Scientist: The target is LolA, the outer membrane lipoprotein carrier protein, from Candidatus Firestonebacteria. LolA ferries lipoproteins across the periplasm. The binder is a minibinder of 87 residues.
Target sequence: MINLKKYLKKAKRLDDMRVLLLLFLFTGLVFPLNYDEAIEKLTDSFNNKLETFRADVTQEVKMADMAEPQVLTGKITIKKPDKIMLEYTAPVKQDIISDGKTLWVYFKEQNQVIVQDVSGGENKDNIIFQLPKYLKFLKEKYVGSLKEEEKYEEKEAVLLEFVPKTEWEDFTRIKLWVDKENWLPFSTTVYVGESNCITVRFSNIKTNETAEDSVFDFKVPEGVEKITSLLQ
Starting binder: MRRRRGKFRRLFEILPEYYKRRKNEDDDSPVFPASGSNVFPFFIPFIDDDDPEAKELLLLIFRVTLKSRSGDDSEPVLEEIEEVLRR

Folding the sequences together gives this model.
């Protein structure tokens, strides 16, 4: 005679396992984002989806034994592959402009402009905004990890953290905050020891809005001293 | 070939000492120029160590920004920065 209570207890256990399997199937259909996938999404977004990038920019430099950090504010416009307009407005008035052929660094208050030819062959990419090269540098010299964050100032974001493979690297830690909506970085902090860091932050980000090529035109004003490569 | 720490570690050793020295010689000099010309350059999130154009640009930026503040006494620090950037 079959023990009916034992059979029913076994059947009830099987029903619990089916519920657990369904829960695993639902959770198994949604895999947690990992570091390699985050890097792939960043690279895909920059290489294949981004055409123009416009933002407010803040740079903060903290140095050891300095009472006050140095803060720069301005605006950036990038048009891929090779055009940039970076306008610092406070505390100094300094513009960095390239039309892809010439780079100008204009120091308004010094009445001077650095002029460089950047039209050279295989290095036509933006000197300043080269995310794929930066990610390659990080992979070669740093150990990266993904730190999940719920929000960063109302953004759905992830934090990528990098520590050096050797003690000889420039930075002791690098933080890269990435927007999960567009998979572009919007804040980075690089650390040099315990007391030195540089933070660059973008806000009010607009992507793929039309940017006329004339935005990146620069005509050296009359009376401005041109500085070319004078290093010897 | 001698082994060197990275260039940003060296810059963070050089620049604070230079600014401290200038403050001691100059009663009104800030440690960091809040509104002055000695602003740390726009940080390029990565400068390729092997890209001579990026090195040259960074050095030229330092030459303009440091010289506009203090004139002749910036040459020793510029020479040190140049050595750091050239490796």
């Amino acid at each position: 005679m079959i023990n009916l209570k034992k059979y029913l207890k076994k059947a009830k256990r099987l029903d619990d396992m089916r519920v657990l399997l369904l829960l695993f199937l639902f959770t198994g259909l949604v895999f947690p984002l990992n570091y390699d996938e985050a890097i792939e999404k960043l690279t895909d977004s920059f290489n294949n989806k981004l055409e123009t990038f416009r933002a407010d920019v803040t740079q903060e430099v903290k140095m050891a034994d300095m009472a006050e950090p140095q803060v720069l504010t301005g605006k950036i416009t990038i048009k891929k592959p090779d055009k940039i307009m970076l306008e610092y407005t406070a505390p100094v008035k300094q513009d960095i402009i390239s039309d892809g052929k010439t780079l100008w660094v204009y120091f308004k208050e010094q009445n001077q402009v650095i002029v460089q030819d950047v039209s050279g062959g295989e290095n036509k990419d933006n000197i300043i905004f080269q995310l794929p090269k930066y990610l390659k540098f990080l992979k070669e010299k740093y150990v990266g990890s993904l730190k999940e964050e719920e929000k960063y100032e109302e953004k759905e974001a992830v934090l990528l953290e990098f520590v050096p493979k050797t003690e000889w690297e420039d930075f002791t830690r690098i933080k890269l905050w990435v927007d999960k909506e567009n998979w572009l970085p919007f804040s980075t902090t690089v650390y040099v020891g315990e007391s030195n860091c540089i933070t660059v932050r973008f806000s009010n980000i607009k992507t793929n809005e039309t940017a006329e090529d004339s935005v990146f035109d620069f005509k050296v004003p009359e009376g401005v001293e041109k500085i070319t490569s004078l290093l010897q | 070939m001698r082994r060197r720490r990275g260039k940003f570690r060296r810059l963070f050793e050089i620049l604070p000492e230079y600014y401290k020295r200038r403050k001691n010689e100059d009663d009104d000099s800030p440690v960091f120029p809040a509104s002055g010309s000695n602003v740390f350059p726009f940080f390029i999130p990565f400068i390729d160590d092997d890209d001579p154009e990026a090195k040259e640009l960074l050095l030229l930026i330092f030459r303009v920004t440091l010289k506009s503040r203090s004139g002749d006494d910036s040459e020793p620090v510029l020479e040190e920065i140049e050595e750091v950037l050239r490796r």
What does the site look like?

Colleague: Much of it is a greasy face built from strands, with target residues such as Val61, Leu103, Phe107, Ile198 and Val200. Around it lie a loop with Met63, Asp65 and Met66, an acidic stretch from Glu167 to Asp170 that includes Trp168, and a helix carrying Lys133, Tyr134, Phe137, Glu140 and Lys141. The starting binder lays helix 1 along the acidic stretch and the methionine loop, while helices 2 and 3 cover the greasy face.

Scientist: How firm is the evidence?

Colleague: The structures are computed, and so is every verdict on whether a change helps or hurts binding; no measurement has confirmed any of them. Each candidate is compared with the working design and takes its place only if it is predicted to be better.

Scientist: The first candidate carries Arg4Gln, in the loop before helix 1, and Arg9Tyr, in helix 1. How does it fare?

Colleague: It is predicted to be severely damaging, so the starting binder stays as the working design. Arg9's side chain hydrogen-bonds to the backbone of the target's Glu169 and Asp170, and it packs against Asp170 and Val192. Arg4 only grazes Trp168. With both replaced, the model finds no dependable way to place the binder. Losing arginine's positive charge beside acidic residues may contribute, but the pair isn't separated.

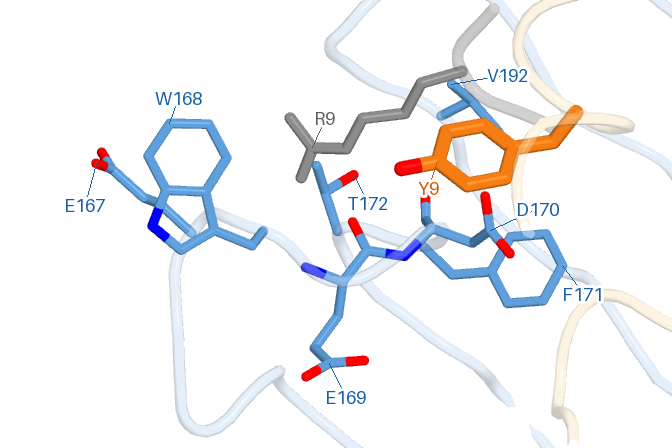
Arg9Tyr, with the variant laid onto the earlier design's pose: old side chain gray, new one orange, and target residues including Glu169, Asp170 and Val192 blue. Only one of the repeated predictions is pictured each time, with dashes for its possible hydrogen bonds; the text follows the consensus of the predictions, so the two can differ.

Scientist: Next come Asn38Ser, in the loop before helix 2, and Ile44Ala, within helix 2.

Colleague: This candidate comes out ahead in the prediction and becomes the working design. Asn38 touches the target's Gln70 lightly; Ser38 touches Gln59 and Val200 just as lightly. Ile44 has no lasting contact, whereas Ala44 brushes Asn126, Ile127 and Ile128. The binder also shifts: its Pro30 now packs on Gln70 and its Phe32 on Val61, while Phe42 leaves Leu86 and Tyr88. Perhaps the smaller side chain at 44 lets helix 2 settle differently, though the two replacements can't be credited separately.

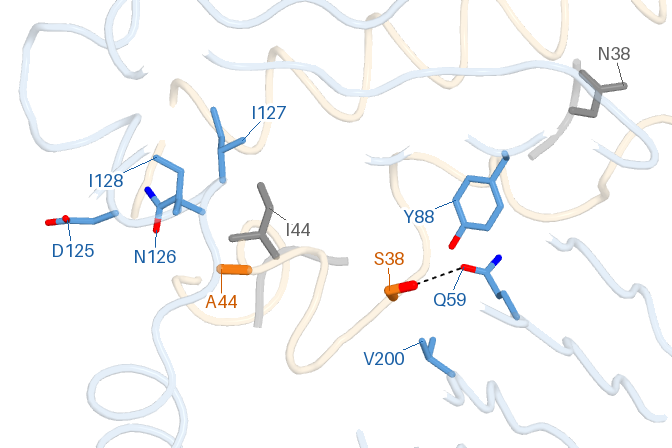
Asn38Ser and Ile44Ala, with the old binder laid onto the new pose, near the target's Gln59, Asn126, Ile127, Ile128 and Val200.

Scientist: What about Ser68Ala alone, in the loop after helix 3?

Colleague: It is less likely to bind, by the model, and is set aside. Ser68 both hydrogen-bonds to and packs against the target's Gln110; Ala68 keeps only the packing. Alanine's side chain can't form a hydrogen bond, which probably accounts for part of the drop. The pose shifts too, and the binder's Phe8 loses the target's Phe171.

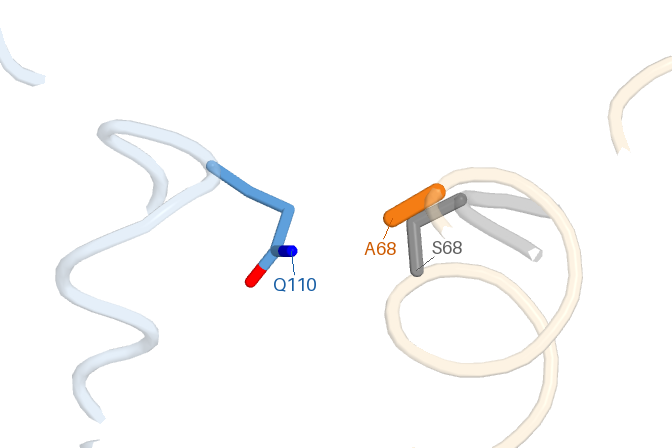
Ser68Ala beside the target's Gln110.

Scientist: Now four together: Lys7Pro at the start of helix 1, Phe40Tyr in helix 2, and Ala54Gly and Arg63Asp in helix 3.

Colleague: The prediction is strongly damaging, and the working design stands. Before the change, Lys7's backbone hydrogen-bonds to the target's Asp170, Phe40 packs on Tyr134, Ala54 packs on Asn126, and Arg63 makes a faint touch on Leu230. Afterwards no reliable placement is left to inspect. Proline and glycine both tend to weaken helices, which may play a part, but no single replacement can be blamed.

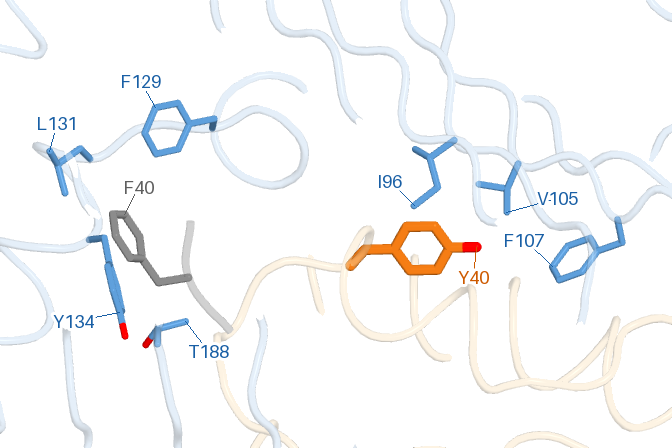
Phe40Tyr, with the variant laid onto the earlier design's pose, near the target's Phe107, Phe129 and Tyr134.

Scientist: Then Pro16Leu, in helix 1, with Ala44Asn, in helix 2?

Colleague: This pair falls far behind in the prediction and isn't kept. Pro16 packs on the target's Met63, and Ala44 lightly touches Asn126, Ile127 and Ile128. The model can't hold the changed binder in any steady position. A larger, polar asparagine may sit poorly near two isoleucines, yet Pro16Leu could equally be responsible.

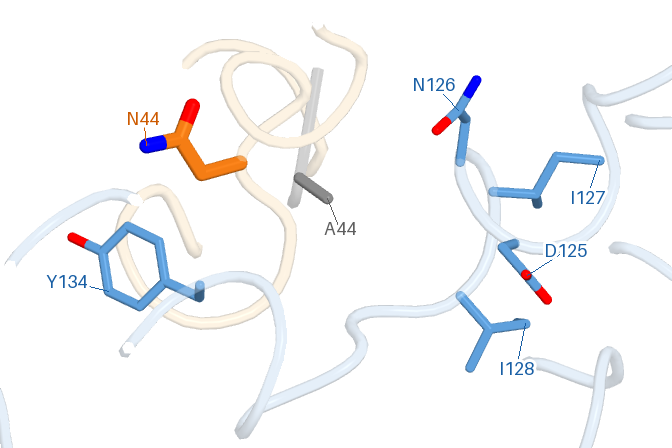
Ala44Asn near the target's Asn126, Ile127, Ile128 and Tyr134.

Scientist: And position 16 by itself, as Pro16Ser?

Colleague: On this working design it is predicted to be heavily damaging, so proline remains. The only contact at stake is Pro16 against the target's Met63, and the binder's placement becomes unreliable once serine is there. One modest contact hardly explains so large a fall; the cause stays open.

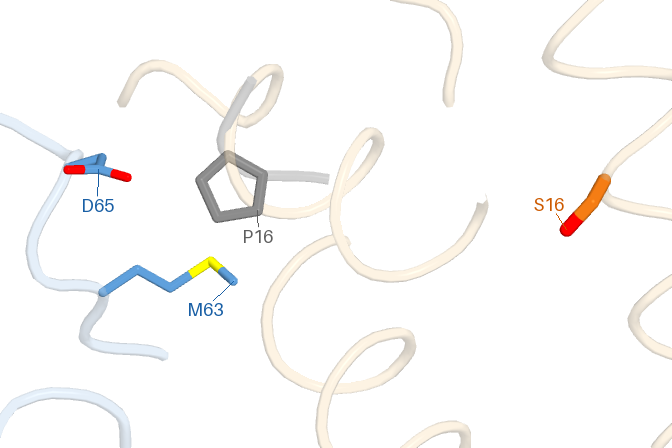
Pro16Ser, with the variant laid onto the earlier design's pose, beside the target's Met63 and Asp65.

Scientist: Leu59Met, in helix 3, is also a lone replacement. What does the model say?

Colleague: Much less likely to bind, so the working design is unchanged. Leu59 packs on the target's Leu230, and with Met59 the model loses its grip on where the binder sits. Both side chains are hydrophobic and similar in size, so the contacts don't explain the result.

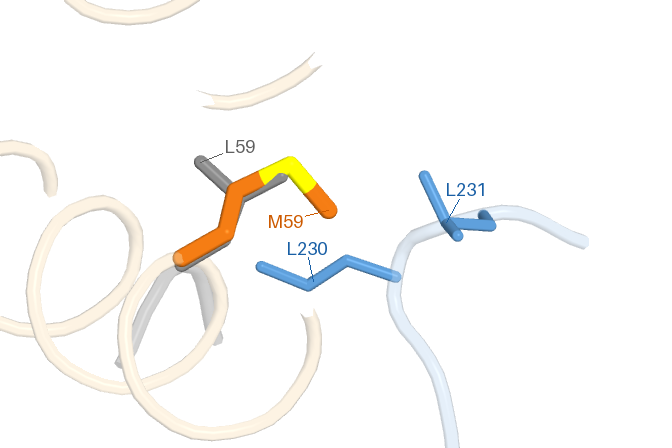
Leu59Met near the target's Leu230 and Leu231.

Scientist: Another set of four: Phe12Tyr in helix 1, Phe40Leu in helix 2, and Leu57Tyr and Leu59Ile in helix 3.

Colleague: It comes out behind in the prediction and is dropped. Tyr12 keeps all of Phe12's partners on the target: Met63, Val192, Asn196 and Ile198. Tyr57 stays on Leu103 and Gln116, trading Ile127 for Val105 and Ile114. The losses are elsewhere: Phe40 packs on Tyr134 and Leu59 on Leu230, but Leu40 and Ile59 hold nothing steadily. Leucine lacks phenylalanine's aromatic ring, which may matter beside Tyr134, though the four aren't separated.

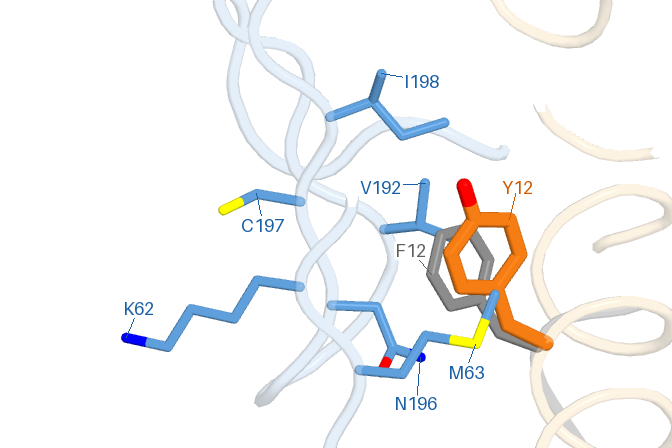
Phe12Tyr near the target's Met63, Val192, Asn196 and Ile198.

Scientist: The next candidate has Pro16Ser again, now with Tyr19Trp, also in helix 1, plus Glu53Gly and Leu60Gln in helix 3.

Colleague: Together they are predicted to be advantageous, and this becomes the working design. Tyr19 packs on the target's Met66 alone; Trp19 reaches Met63, Asp65 and Met66. Ser16 merely grazes Met63. Glu53 gives up Asn123, but Gly53's backbone hydrogen-bonds to Gln116. Gln60 keeps Ile114 while losing Ser229 and Leu230. Tryptophan's larger aromatic surface may help at the methionine loop. The group shares the credit, and Pro16Ser is evidently acceptable in this company.

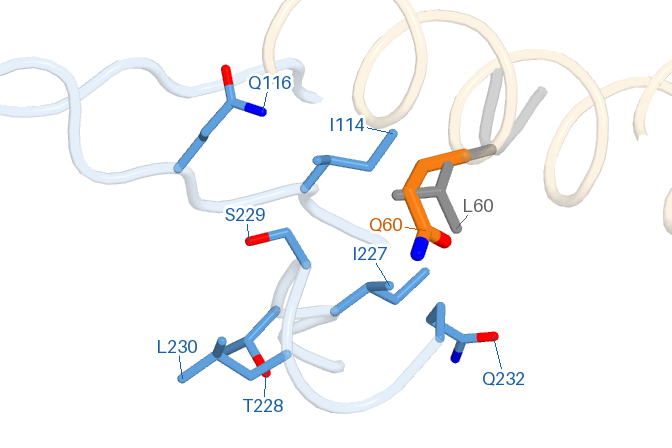
Leu60Gln near the target's Ile114, Ile227, Ser229 and Leu230.

Scientist: How about Gly6Ser, in the loop before helix 1, with Phe8Trp, in helix 1?

Colleague: The pair is tolerated, by the prediction, with no real change, so it isn't carried forward. Gly6 bonds backbone to backbone with the target's Trp168; Ser6 bonds to that same backbone through its side chain. Trp8 retains Phe8's backbone hydrogen bond to Asp170 and its packing on Asp170 and Phe171. Both positions keep their partners, which fits a level result.

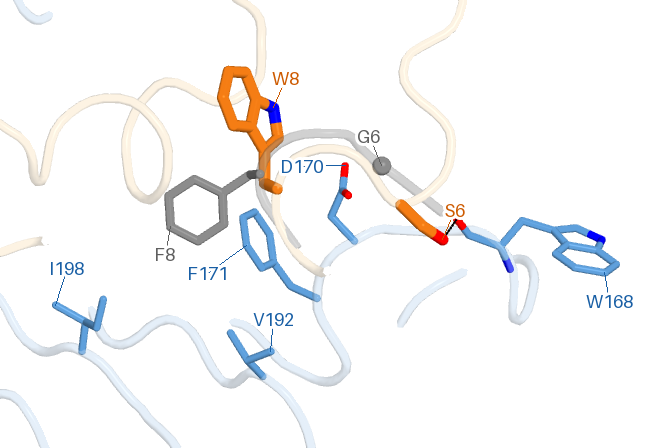
Gly6Ser and Phe8Trp near the target's Trp168, Asp170 and Phe171.

Scientist: Ser35Arg, in the loop before helix 2, and Pro52Ala, at the start of helix 3?

Colleague: About as likely to bind as before, by the model, and the working design stays. Ser35 packs on the target's Leu72. Arg35 instead packs on Val92, makes a backbone hydrogen bond to Gln94 and forms a salt bridge, a pairing of opposite charges, with Glu109. Ala52 adds only a light touch on Leu231. The new charge pair may be offset by lost contacts, such as the binder's Phe42 on Thr188.

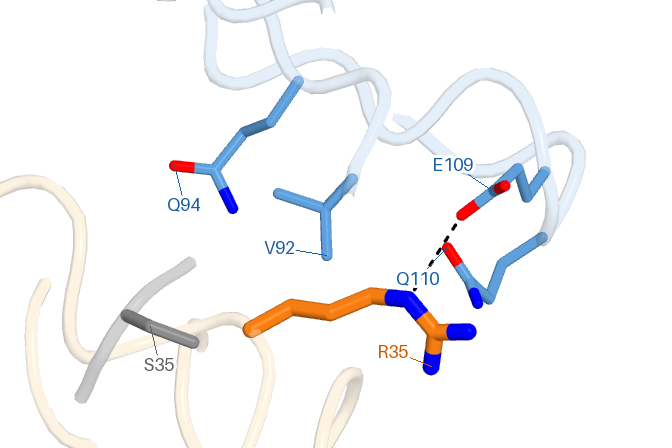
Ser35Arg, with the old binder laid onto the new pose, near the target's Val92, Gln94 and Glu109.

Scientist: Four more: Lys20Arg in helix 1, Val39Ala in the loop before helix 2, and Leu57Ala and Gln60Glu in helix 3.

Colleague: These come out level in the prediction, and none is adopted. Arg20 keeps the salt bridge to the target's Asp65, as expected when one positive side chain replaces another. Val39 packs on Ile128, but Ala39 just skims Gln59. Leu57 packs on Leu103, while Ala57 only brushes Ile114 and Gln116. Glu60 holds Ile114 and adds Ile227. Losses and gains may roughly balance.

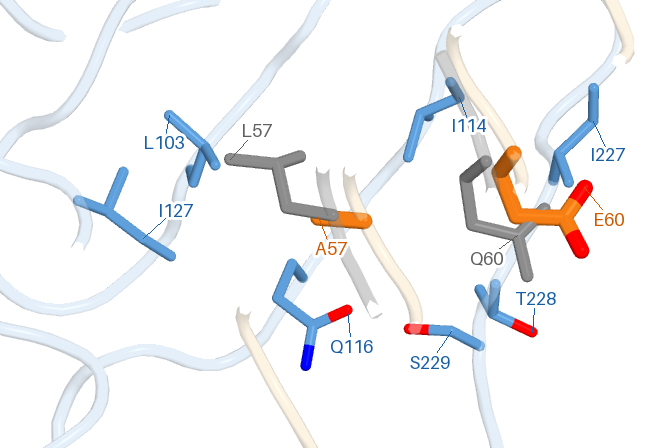
Leu57Ala and Gln60Glu near the target's Leu103, Ile114, Gln116 and Ile227.

Scientist: Back to position 8 in helix 1, with Phe8Met alone.

Colleague: It is more likely to bind, by the model, and becomes the working design. Met8 keeps the backbone hydrogen bond to the target's Asp170 and the packing on it, but lets go of Phe171. Further away, the binder's Asp48 gains Phe137 and Gln60 gains Ile227, while Arg5 loses its bond to Glu167. The contacts don't clearly explain the gain; it does belong to this one replacement.

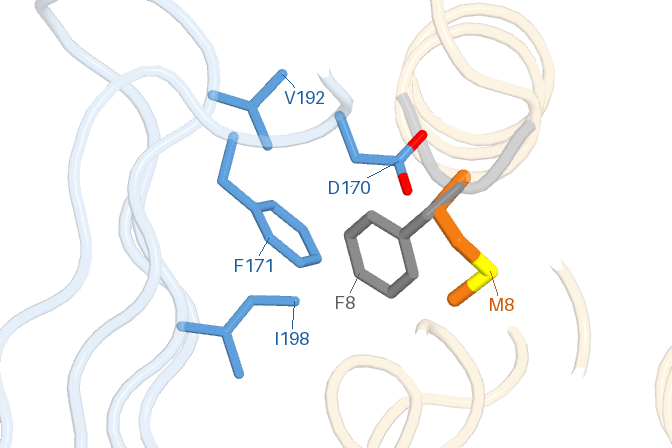
Phe8Met near the target's Asp170, Phe171, Val192 and Ile198.

Scientist: Does Ala34Leu, in the loop before helix 2, change anything?

Colleague: It is predicted to be tolerated, no better and no worse, so alanine stays. Ala34 has no lasting contact. Leu34 makes a backbone hydrogen bond to the target's Gln59, but the binder's Thr65 drops Phe107. Leucine's extra hydrophobic bulk seems to find little to hold.

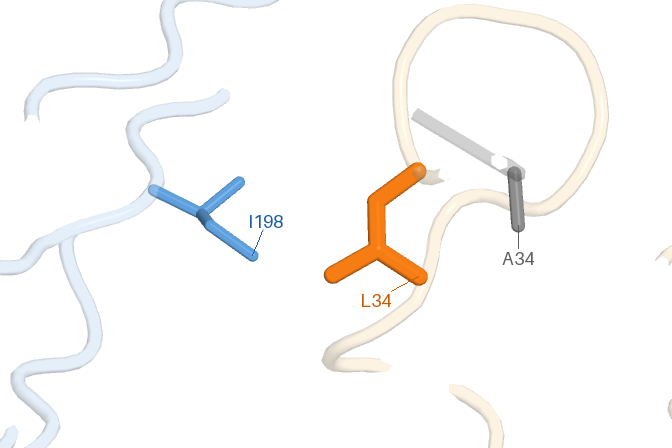
Ala34Leu near the target's Ile198.

Scientist: And Ala34Leu combined with its neighbor, Ser35Asn?

Colleague: Level once more in the prediction, and the working design is kept. Here Leu34 only skims the target's Gln59, Leu72 and Ile198. Ser35 lightly touches Gln59, Val61 and Leu72, whereas Asn35 packs on Leu72. Swapping one small polar side chain for another is a mild change, in line with the result.

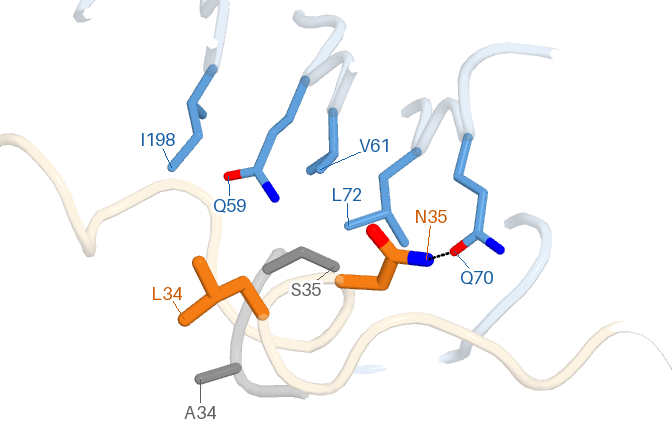
Ala34Leu and Ser35Asn near the target's Gln59, Val61, Leu72 and Ile198.

Scientist: Next, Arg3Ile and Gly36Asn in loops, with Phe42Tyr and Pro45Asn in helix 2.

Colleague: The group is predicted to be damaging and is rejected. Ile3 still packs on the target's Trp168, and position 36 grazes Gln94 either way. Phe42 packs on Ile128, Thr188 and Val200; Tyr42 moves to Phe129 and Tyr134. Pro45 covers Lys133, Tyr134 and Phe137, but Asn45 keeps only Phe137. Adding polar groups at 42 and 45 may suit this greasy area less well, though the blame can't be divided.

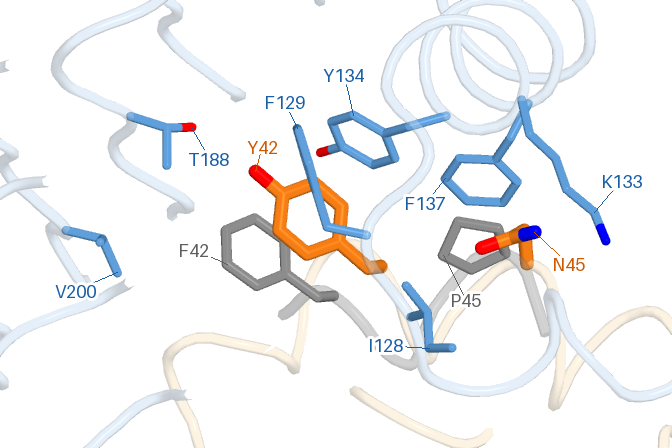
Phe42Tyr and Pro45Asn near the target's Ile128, Lys133, Tyr134, Phe137 and Val200.

Scientist: What if the charge at 48 in helix 2 goes, with Asp48Ala?

Colleague: The model sees hardly any difference, so aspartate remains. Asp48 packs on the target's Phe137, forms a salt bridge with Lys141 and sits near the like-charged Glu140. Ala48 keeps Phe137 alone. Removing an attraction and a repulsion together may nearly cancel out.

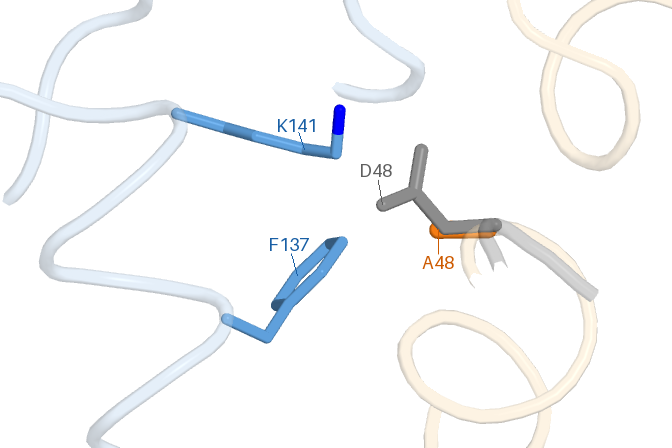
Asp48Ala near the target's Phe137 and Lys141.

Scientist: Then Arg9Lys, in helix 1, with Phe43Tyr, in helix 2?

Colleague: This one is less likely to bind, by the model, and the working design holds. Arg9 makes a backbone hydrogen bond to the target's Asp170 and packs on Asp170 and Val192; Lys9 barely meets either. Phe43 packs on Ile127, and Tyr43 has no steady partner. The pose moves as well, costing Gly6 its bond to Trp168. Lysine keeps the positive charge, so charge alone seems not to be enough at 9, but Phe43Tyr may share the blame.

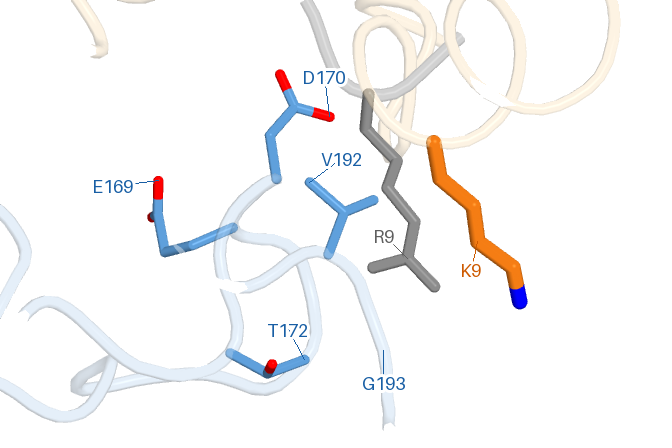
Arg9Lys near the target's Glu169, Asp170 and Val192.

Scientist: Which design is best overall, then?

Colleague: The one carrying Phe8Met, on top of Asn38Ser, Ile44Ala, Pro16Ser, Tyr19Trp, Glu53Gly and Leu60Gln. It is predicted to be far better than the starting binder, with a well-defined modelled interface.
Final binder: MRRRRGKMRRLFEILSEYWKRRKNEDDDSPVFPASGSSVFPFFAPFIDDDDPGAKELLLQIFRVTLKSRSGDDSEPVLEEIEEVLRR

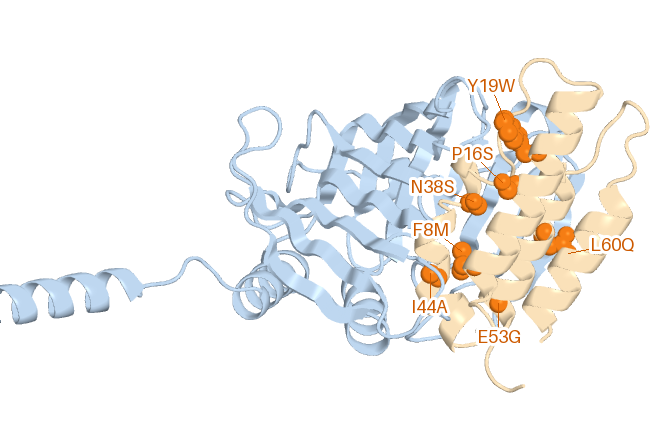
The whole final complex, target pale blue and binder pale orange, with the side chains that differ from the start as orange spheres.

Scientist: What does this target want from a binder?

Colleague: At the acidic stretch, the predictions favor arginine at 9: tyrosine and lysine both appear in losing candidates, each with a second replacement. Position 8 favors methionine, with phenylalanine and tryptophan about equal behind it. At the methionine loop, a broad aromatic at 19 looks useful, though it arrives in a group, and a positive side chain at 20 pairs with the target's Asp65.

On the greasy face, the predictions favor keeping phenylalanine at 42 and 43, proline at 45 and leucine at 59. Only the warning at 59 comes from a lone replacement, Leu59Met. Small alanine is the better-supported choice at 44, and asparagine there is a risk. Positions 34, 35, 39, 48, 57 and 60 are more forgiving in the changes tried.

What to avoid is adding polar groups where helix 2 meets greasy residues, or giving up arginine at 9. Context matters as well: Pro16Ser is harmful alone, yet part of a winning group later. Ser68Ala costs a hydrogen bond in an early design, but the final interface shows no steady contact there, so that lesson may not carry over.